Substitutions in a nanobody against a Zymoseptoria tritici protein

The target was a PH domain-containing protein from Zymoseptoria tritici, possibly a single domain of it.

Target sequence: MASLRDDHESKPSLSAMFSNFTSADVTKWLENMEALLIQAQGYLMDSITTPDQHTQAEQRQMQDANQKFKLAKIAAARAGYLPGGEPDGRSQAELHQEMVELLEQLMTTIMLVSETAQVRRVAMVGSRSDGK

Starting nanobody, numbered sequentially along the chain: QVQLQESGGGSVQPGGSLTLSCAASGYTYRFRLIGWFRQAPGKENEGVAAIISGNGFTTYADSVKGRFTISRDNAKDTVYLRMNSLKPEDTAIYYCASKVVDLVTLRALDYWGQGTQVTVSS

All structures and binding changes here were computed, and none was measured.

The first candidate, F31V in CDR1, made essentially no change to predicted engagement of the target. The binder's phenylalanine had packed on target M111 and E115, while its backbone formed a hydrogen bond to E115. Valine kept that bond and the M111 contact but lost the packing on E115, and binder L103 picked up target V119. A backbone bond needs no particular side chain, which may explain the tolerance. The starting design remained the reference, the best design so far.

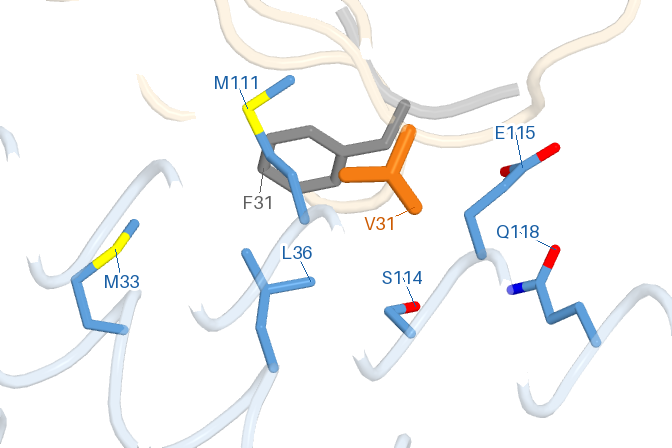
F31V is shown with the old side chain in gray, the new one in orange and target residues, including M111 and E115, in blue. These views use one predicted model apiece and draw its polar contacts as dashes; the discussion ignores those that don't recur across predictions.

L33Y+K99Y+V101W yielded a binder predicted to grip the target less firmly than the reference. In the reference, L33 of CDR1 lay against target M17 and M107. In CDR3, K99 packed on target L14, M107 and M111 and formed a salt bridge with E104, while V101 touched M111 and L112. The candidate could not be placed reliably, so its contacts were unknown. Three bulky aromatics may have crowded this patch, and tyrosine could not replace the lysine's charge. The set was dropped.

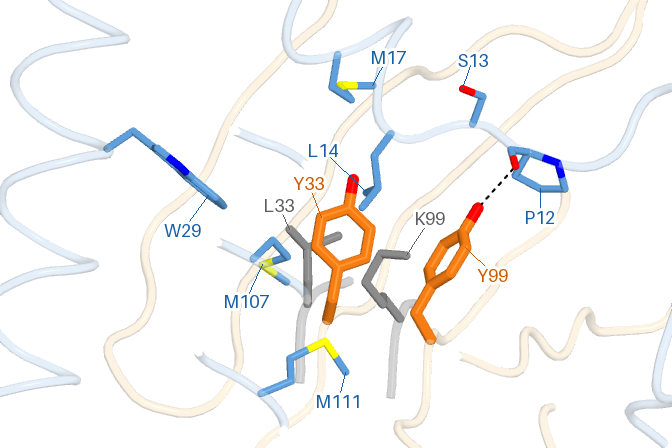
K99Y and L33Y are shown near target L14, M17, M107 and M111.

With F31L+L33K+L103F, the modelled binder held the target less firmly. Binder F31 and L103, the latter in CDR3, had both rested on target E115, and L33 on two target methionines. No dependable arrangement emerged for the candidate. A charged lysine in that nonpolar spot was a plausible cost, although its effect could not be separated from the other two. The reference stood.

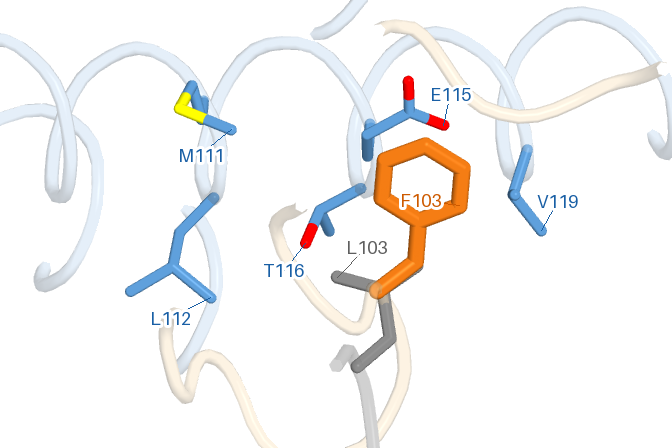
L103F is overlaid on the reference pose near target L112, E115 and V119.

Predictions suggested that I52M, in CDR2, left affinity higher than before. Isoleucine had touched only target W29, whereas methionine kept W29 and also reached M111. Farther away, binder W112 gained a contact with target K11. The longer, unbranched side chain probably helped by spanning two hydrophobic residues far apart in the target's sequence. This candidate became the reference.

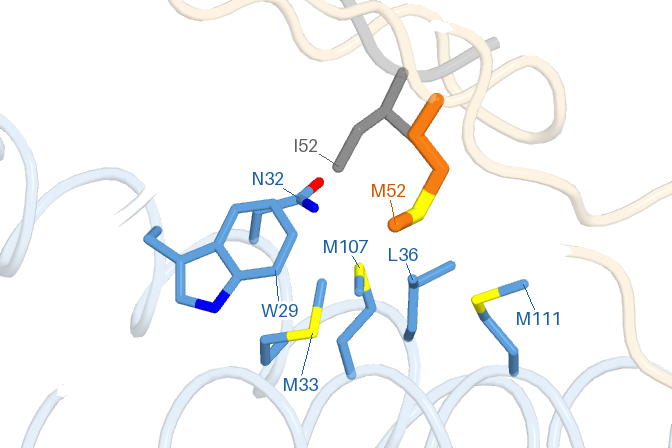
I52M is shown among target W29, M33, M107 and M111.

The predicted interface of R30S+R32Y+T105R was far better than that of the reference. In CDR1, R30 had made a backbone hydrogen bond to target E115 and packed on Q118, while serine only brushed E115 in this structure. Binder position 32 grazed target M111 both before and after, and position 105 in CDR3 had no lasting contact either way. Binder V101 gained packing on E115, but the contacts hardly explained so large a change. An effect on loop shape was possible, and no one substitution could take the credit. All three were carried into the new reference.

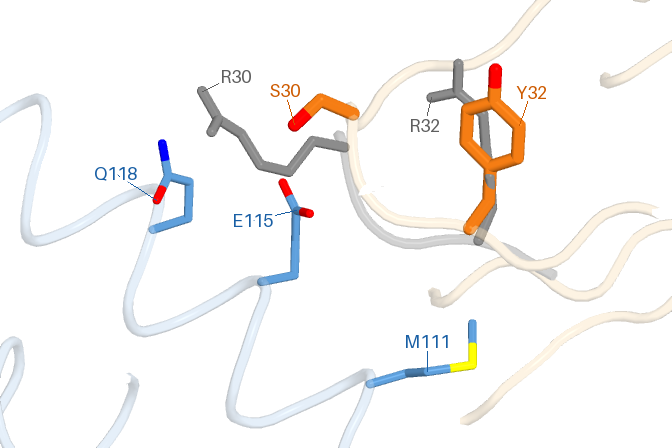
R30S and R32Y are shown near target M111, E115 and Q118.

S98N, at the base of CDR3, appeared strongly unfavorable to predicted binding when placed in the reference. Serine and asparagine both made only glancing contact with target L14. Elsewhere, binder F31 gained target Q118, and binder A50 and T59 gained M17, so lost contacts were not the explanation. The larger side chain may have disturbed the footing of the loop. Serine was kept.

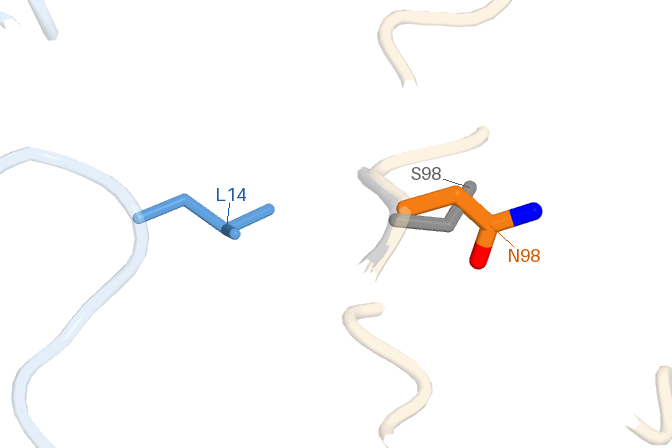
S98N is shown beside target L14.

The outcome of R107W, in CDR3, was a large loss in computed engagement. Neither arginine nor tryptophan did more than skim target L112, so the large ring found no real packing. The only other difference was that binder W112 traded target K11 for R5. These contacts left the loss unexplained, and the reference kept its arginine.

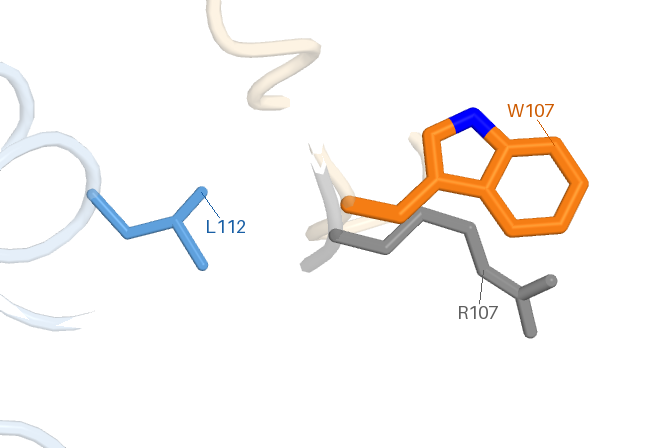
R107W is shown beside target L112.

S30V+L33M+R105N gave a binder expected to grip the target far less firmly. Valine packed on target E115, which serine had only brushed. Binder position 33 went from touching target M107 to touching M17, F18, W29 and M107, and position 105 stayed out of steady contact. Binder A50 and K99 also gained packing, on target M17 and E104 respectively. More contact therefore did not mean a better predicted interface, and the cause could not be assigned to one substitution. None was retained.

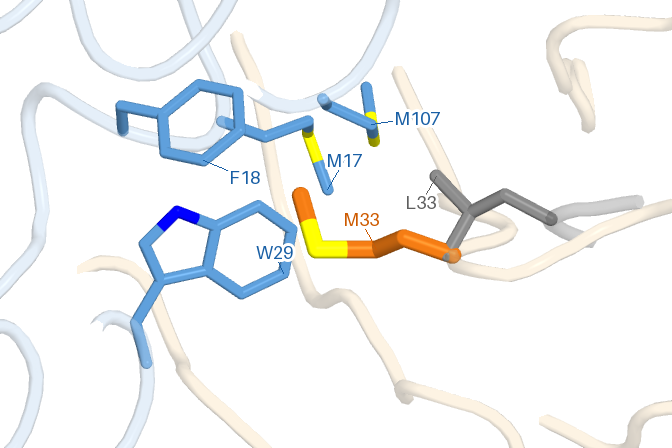
L33M is shown among target M17, F18, W29 and M107.

With F31I+F57N+L109V, the binder's predicted hold was much weaker. In the reference, F31 packed on target L36 and S114 and kept its backbone bond to E115. F57, in CDR2, lay across target K28, W29 and N32, while L109 in CDR3 had no regular partner. The candidate's placement was too uncertain to read. A small polar asparagine would be a poor substitute for a ring lying against tryptophan, but that was only one possible cause. The reference was unchanged.

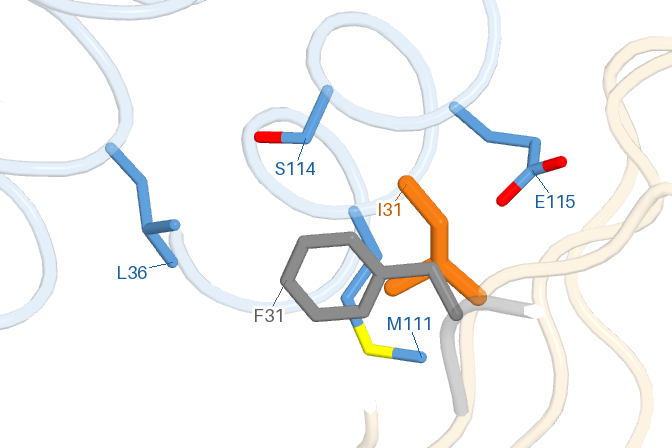
F31I is overlaid on the reference pose near target L36, M111, S114 and E115.

The calculations suggested that L33Y+F57V+S98D left affinity far lower than before. Binder L33 had packed on target M107, F57 had covered the patch around W29, and S98 had just reached L14. Again no trustworthy pose was found. Valine offered less surface than phenylalanine, tyrosine added bulk, and aspartate put a charge where asparagine had already been costly. Any of these could have contributed, and all were discarded.

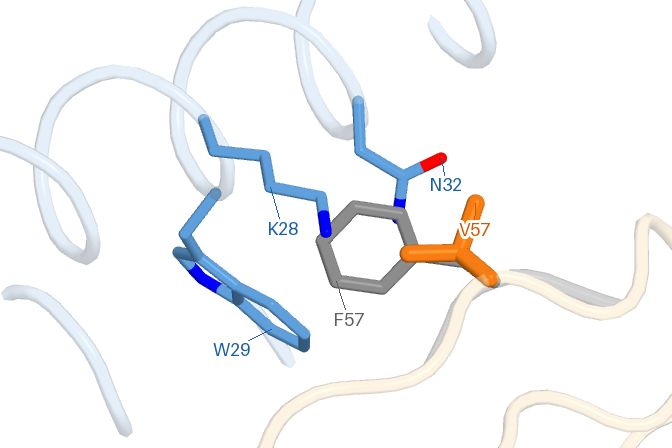
F57V is overlaid on the reference pose near target K28, W29 and N32.

The modelled interface of R105S was about equal to that of the reference. Neither side chain at this CDR3 position touched the target consistently. Since the arginine could go without evident cost, its charge probably did not drive the earlier gain from R30S+R32Y+T105R. The reference retained R105.

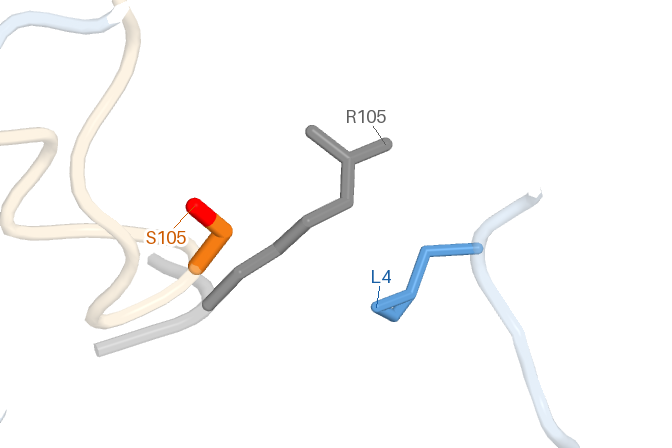
R105S is shown with target L4.

N55D, in CDR2, seemed highly unfavorable to predicted binding. The binder's asparagine had formed a hydrogen bond with target N32, and with aspartate the binder had no well-defined position on the target. The two side chains are nearly the same size, but aspartate is negatively charged and lacks the amide's hydrogen bond donor. The site therefore probably needed a donor, or tolerated a charge poorly. Asparagine stayed.

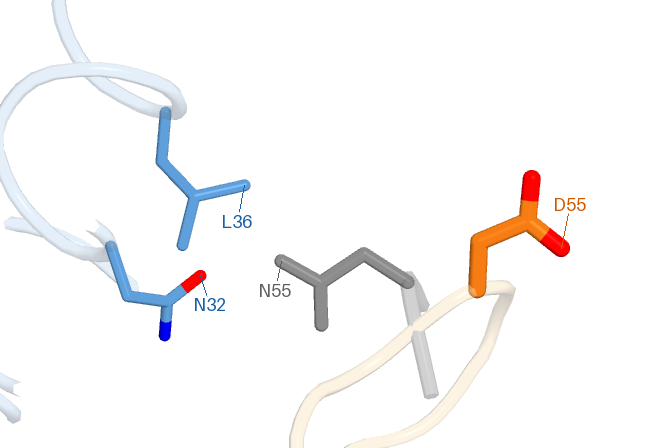
N55D is overlaid on the reference pose near target N32 and L36.

The outcome of K99R for predicted engagement was an improvement. Lysine had packed on target L14, M107 and M111 and formed a salt bridge with E104. Arginine preserved all of this, packed on E104 as well, and added a hydrogen bond to target T108. Its broad guanidinium group has several donors, which probably let it serve two polar partners while its stem lay against the hydrophobic residues. This candidate became the reference.

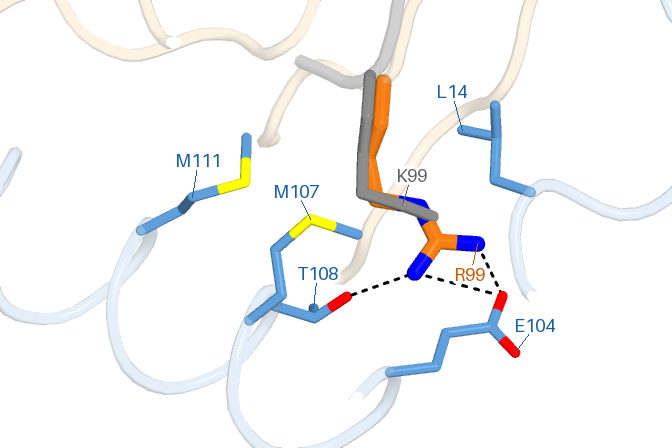
K99R is shown among target L14, E104, M107, T108 and M111.

I34S, in CDR1, produced a binder predicted to grip the target far less firmly. Neither residue had a steady contact with the target, yet the pose shifted. Binder Y32 gained packing on target M107 and M111 and a hydrogen bond to T108. Meanwhile binder Y29 and S30 lost their packing and backbone bond, respectively, with target E115, and F31 left L36. This position usually points into a nanobody's core, so a small polar residue may have removed support from beneath CDR1. Isoleucine was kept.

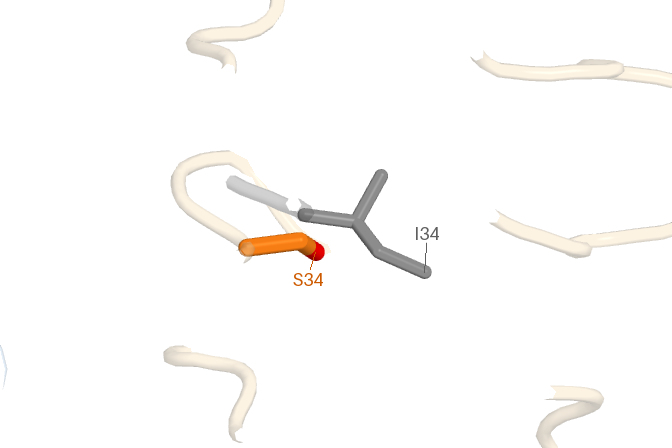
I34S is shown with no target residue close enough to be drawn.

With F57L+R107Q+D110I, the computed hold on the target was much weaker. Binder F57 had covered target K28, W29 and N32, and R107 had grazed L112. D110, in CDR3, had packed on target L14 while sitting near the like charge of E104. Removing that repulsion might have helped, but the candidate had no reliable pose in which to check. As with the earlier replacements of F57, the accompanying substitutions prevented blaming the lost ring alone. The set was not adopted.

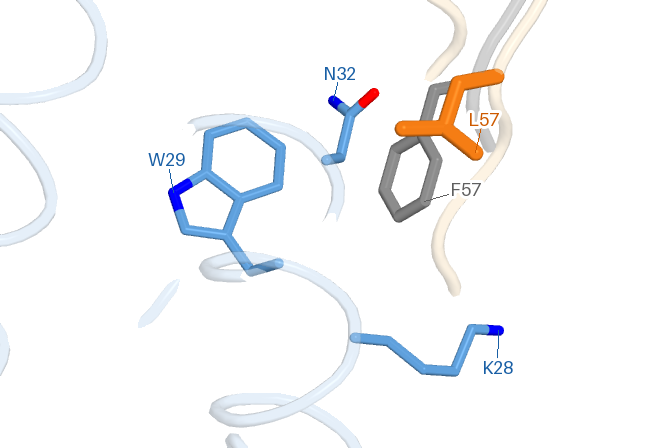
F57L is overlaid on the reference pose near target K28, W29 and N32.

Modelling suggested that A108S, in CDR3, left affinity about where it was. Both alanine and serine packed on target T108, and the added hydroxyl made no new hydrogen bond to the target. Either small side chain seemed to fit, and the reference kept alanine.

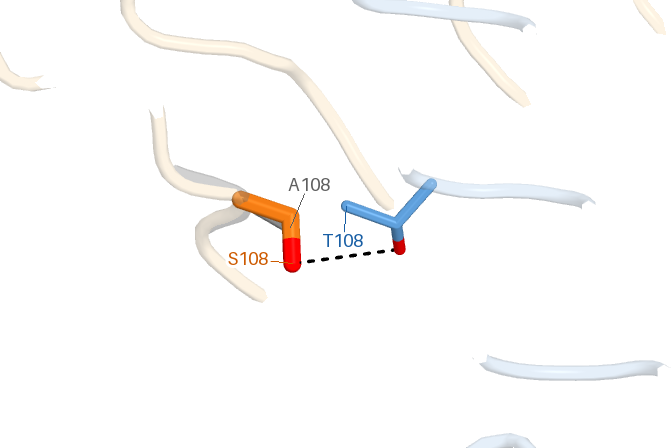
Binder substitution A108S is shown beside target T108.

The predicted interface of R99T was far worse than that of the reference. Arginine had packed on target L14, M107 and M111 and bonded to E104 and T108, whereas the threonine candidate could not be positioned with confidence. Threonine is short and uncharged, so it probably could neither span the hydrophobic patch nor pair with E104. This agreed with lysine being workable here and arginine better, and R99 stayed.

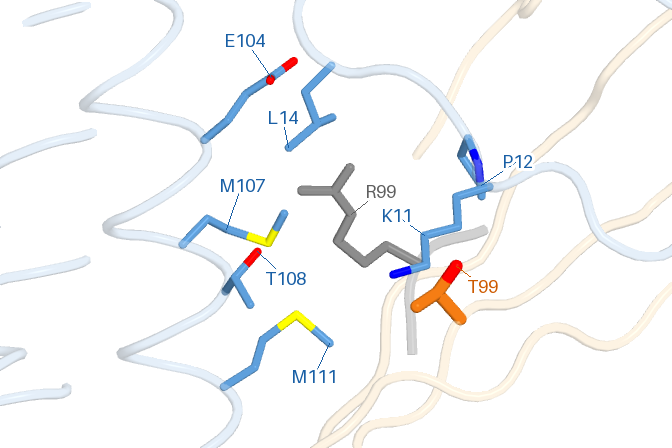
R99T is shown near target L14, E104, M107, T108 and M111.

L33I appeared inconsequential for predicted binding. Isoleucine kept leucine's contacts with target M17 and M107 and added M111. At the same time, binder M52 lost M111 and binder T59 gained target W29. The packing seemed to be redistributed between hydrophobic side chains with little net effect, so leucine was retained.

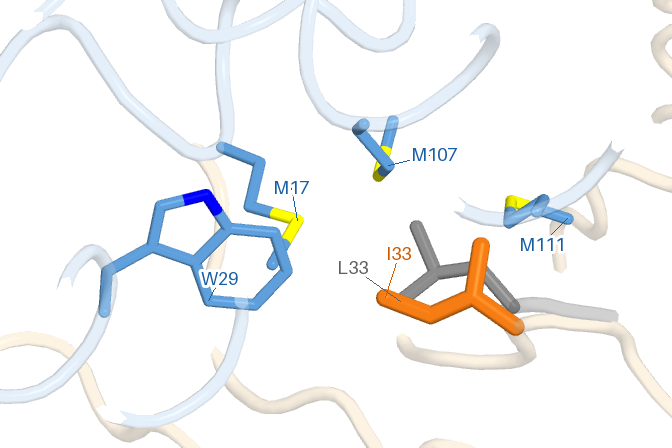
L33I is shown among target M17, W29, M107 and M111.

The best design overall was the starting nanobody with R30S+R32Y+I52M+K99R+T105R. Its predicted binding was far better than at the start, and its interface was modelled with confidence.

Final sequence: QVQLQESGGGSVQPGGSLTLSCAASGYTYSFYLIGWFRQAPGKENEGVAAIMSGNGFTTYADSVKGRFTISRDNAKDTVYLRMNSLKPEDTAIYYCASRVVDLVRLRALDYWGQGTQVTVSS

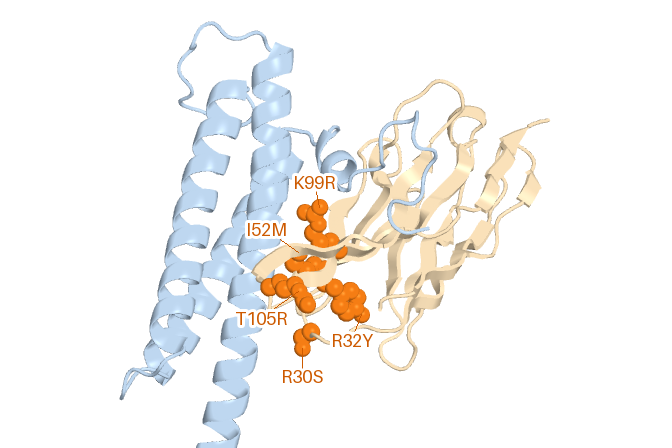
The whole final complex is shown with the target in pale blue, the binder in pale orange and the side chains that differ from the start as orange spheres.

The predictions favored a binder that covered the target's largely helical, hydrophobic surface of L14, M17, W29, M107 and M111 and met the polar residues around it. Binder position 99 did best with a long, positive arginine reaching target E104 and T108. Position 52 favored a flexible methionine spanning target W29 and M111, position 55 a neutral amide bonded to target N32, and position 33 a medium aliphatic residue, leucine or isoleucine. The ring of binder F57 lay over target W29 and appeared worth keeping, although it was never replaced alone. CDR1 held target E115 largely through backbone hydrogen bonds, with S30 and Y32 favored as part of a joint change. Framework residues contributed too, with binder F37 and W112 packing on target L14 and binder K65 pairing with target D25.

The predictions argued against an acid at binder position 55, a short uncharged residue at 99, and several aromatics introduced together at 33, 99 and 101. They also disfavored I34S, S98N and R107W, even though those positions made little or no contact with the target. Serine was tolerated at 105 and 108, as was valine at 31 in the starting design, but none of these brought a predicted gain.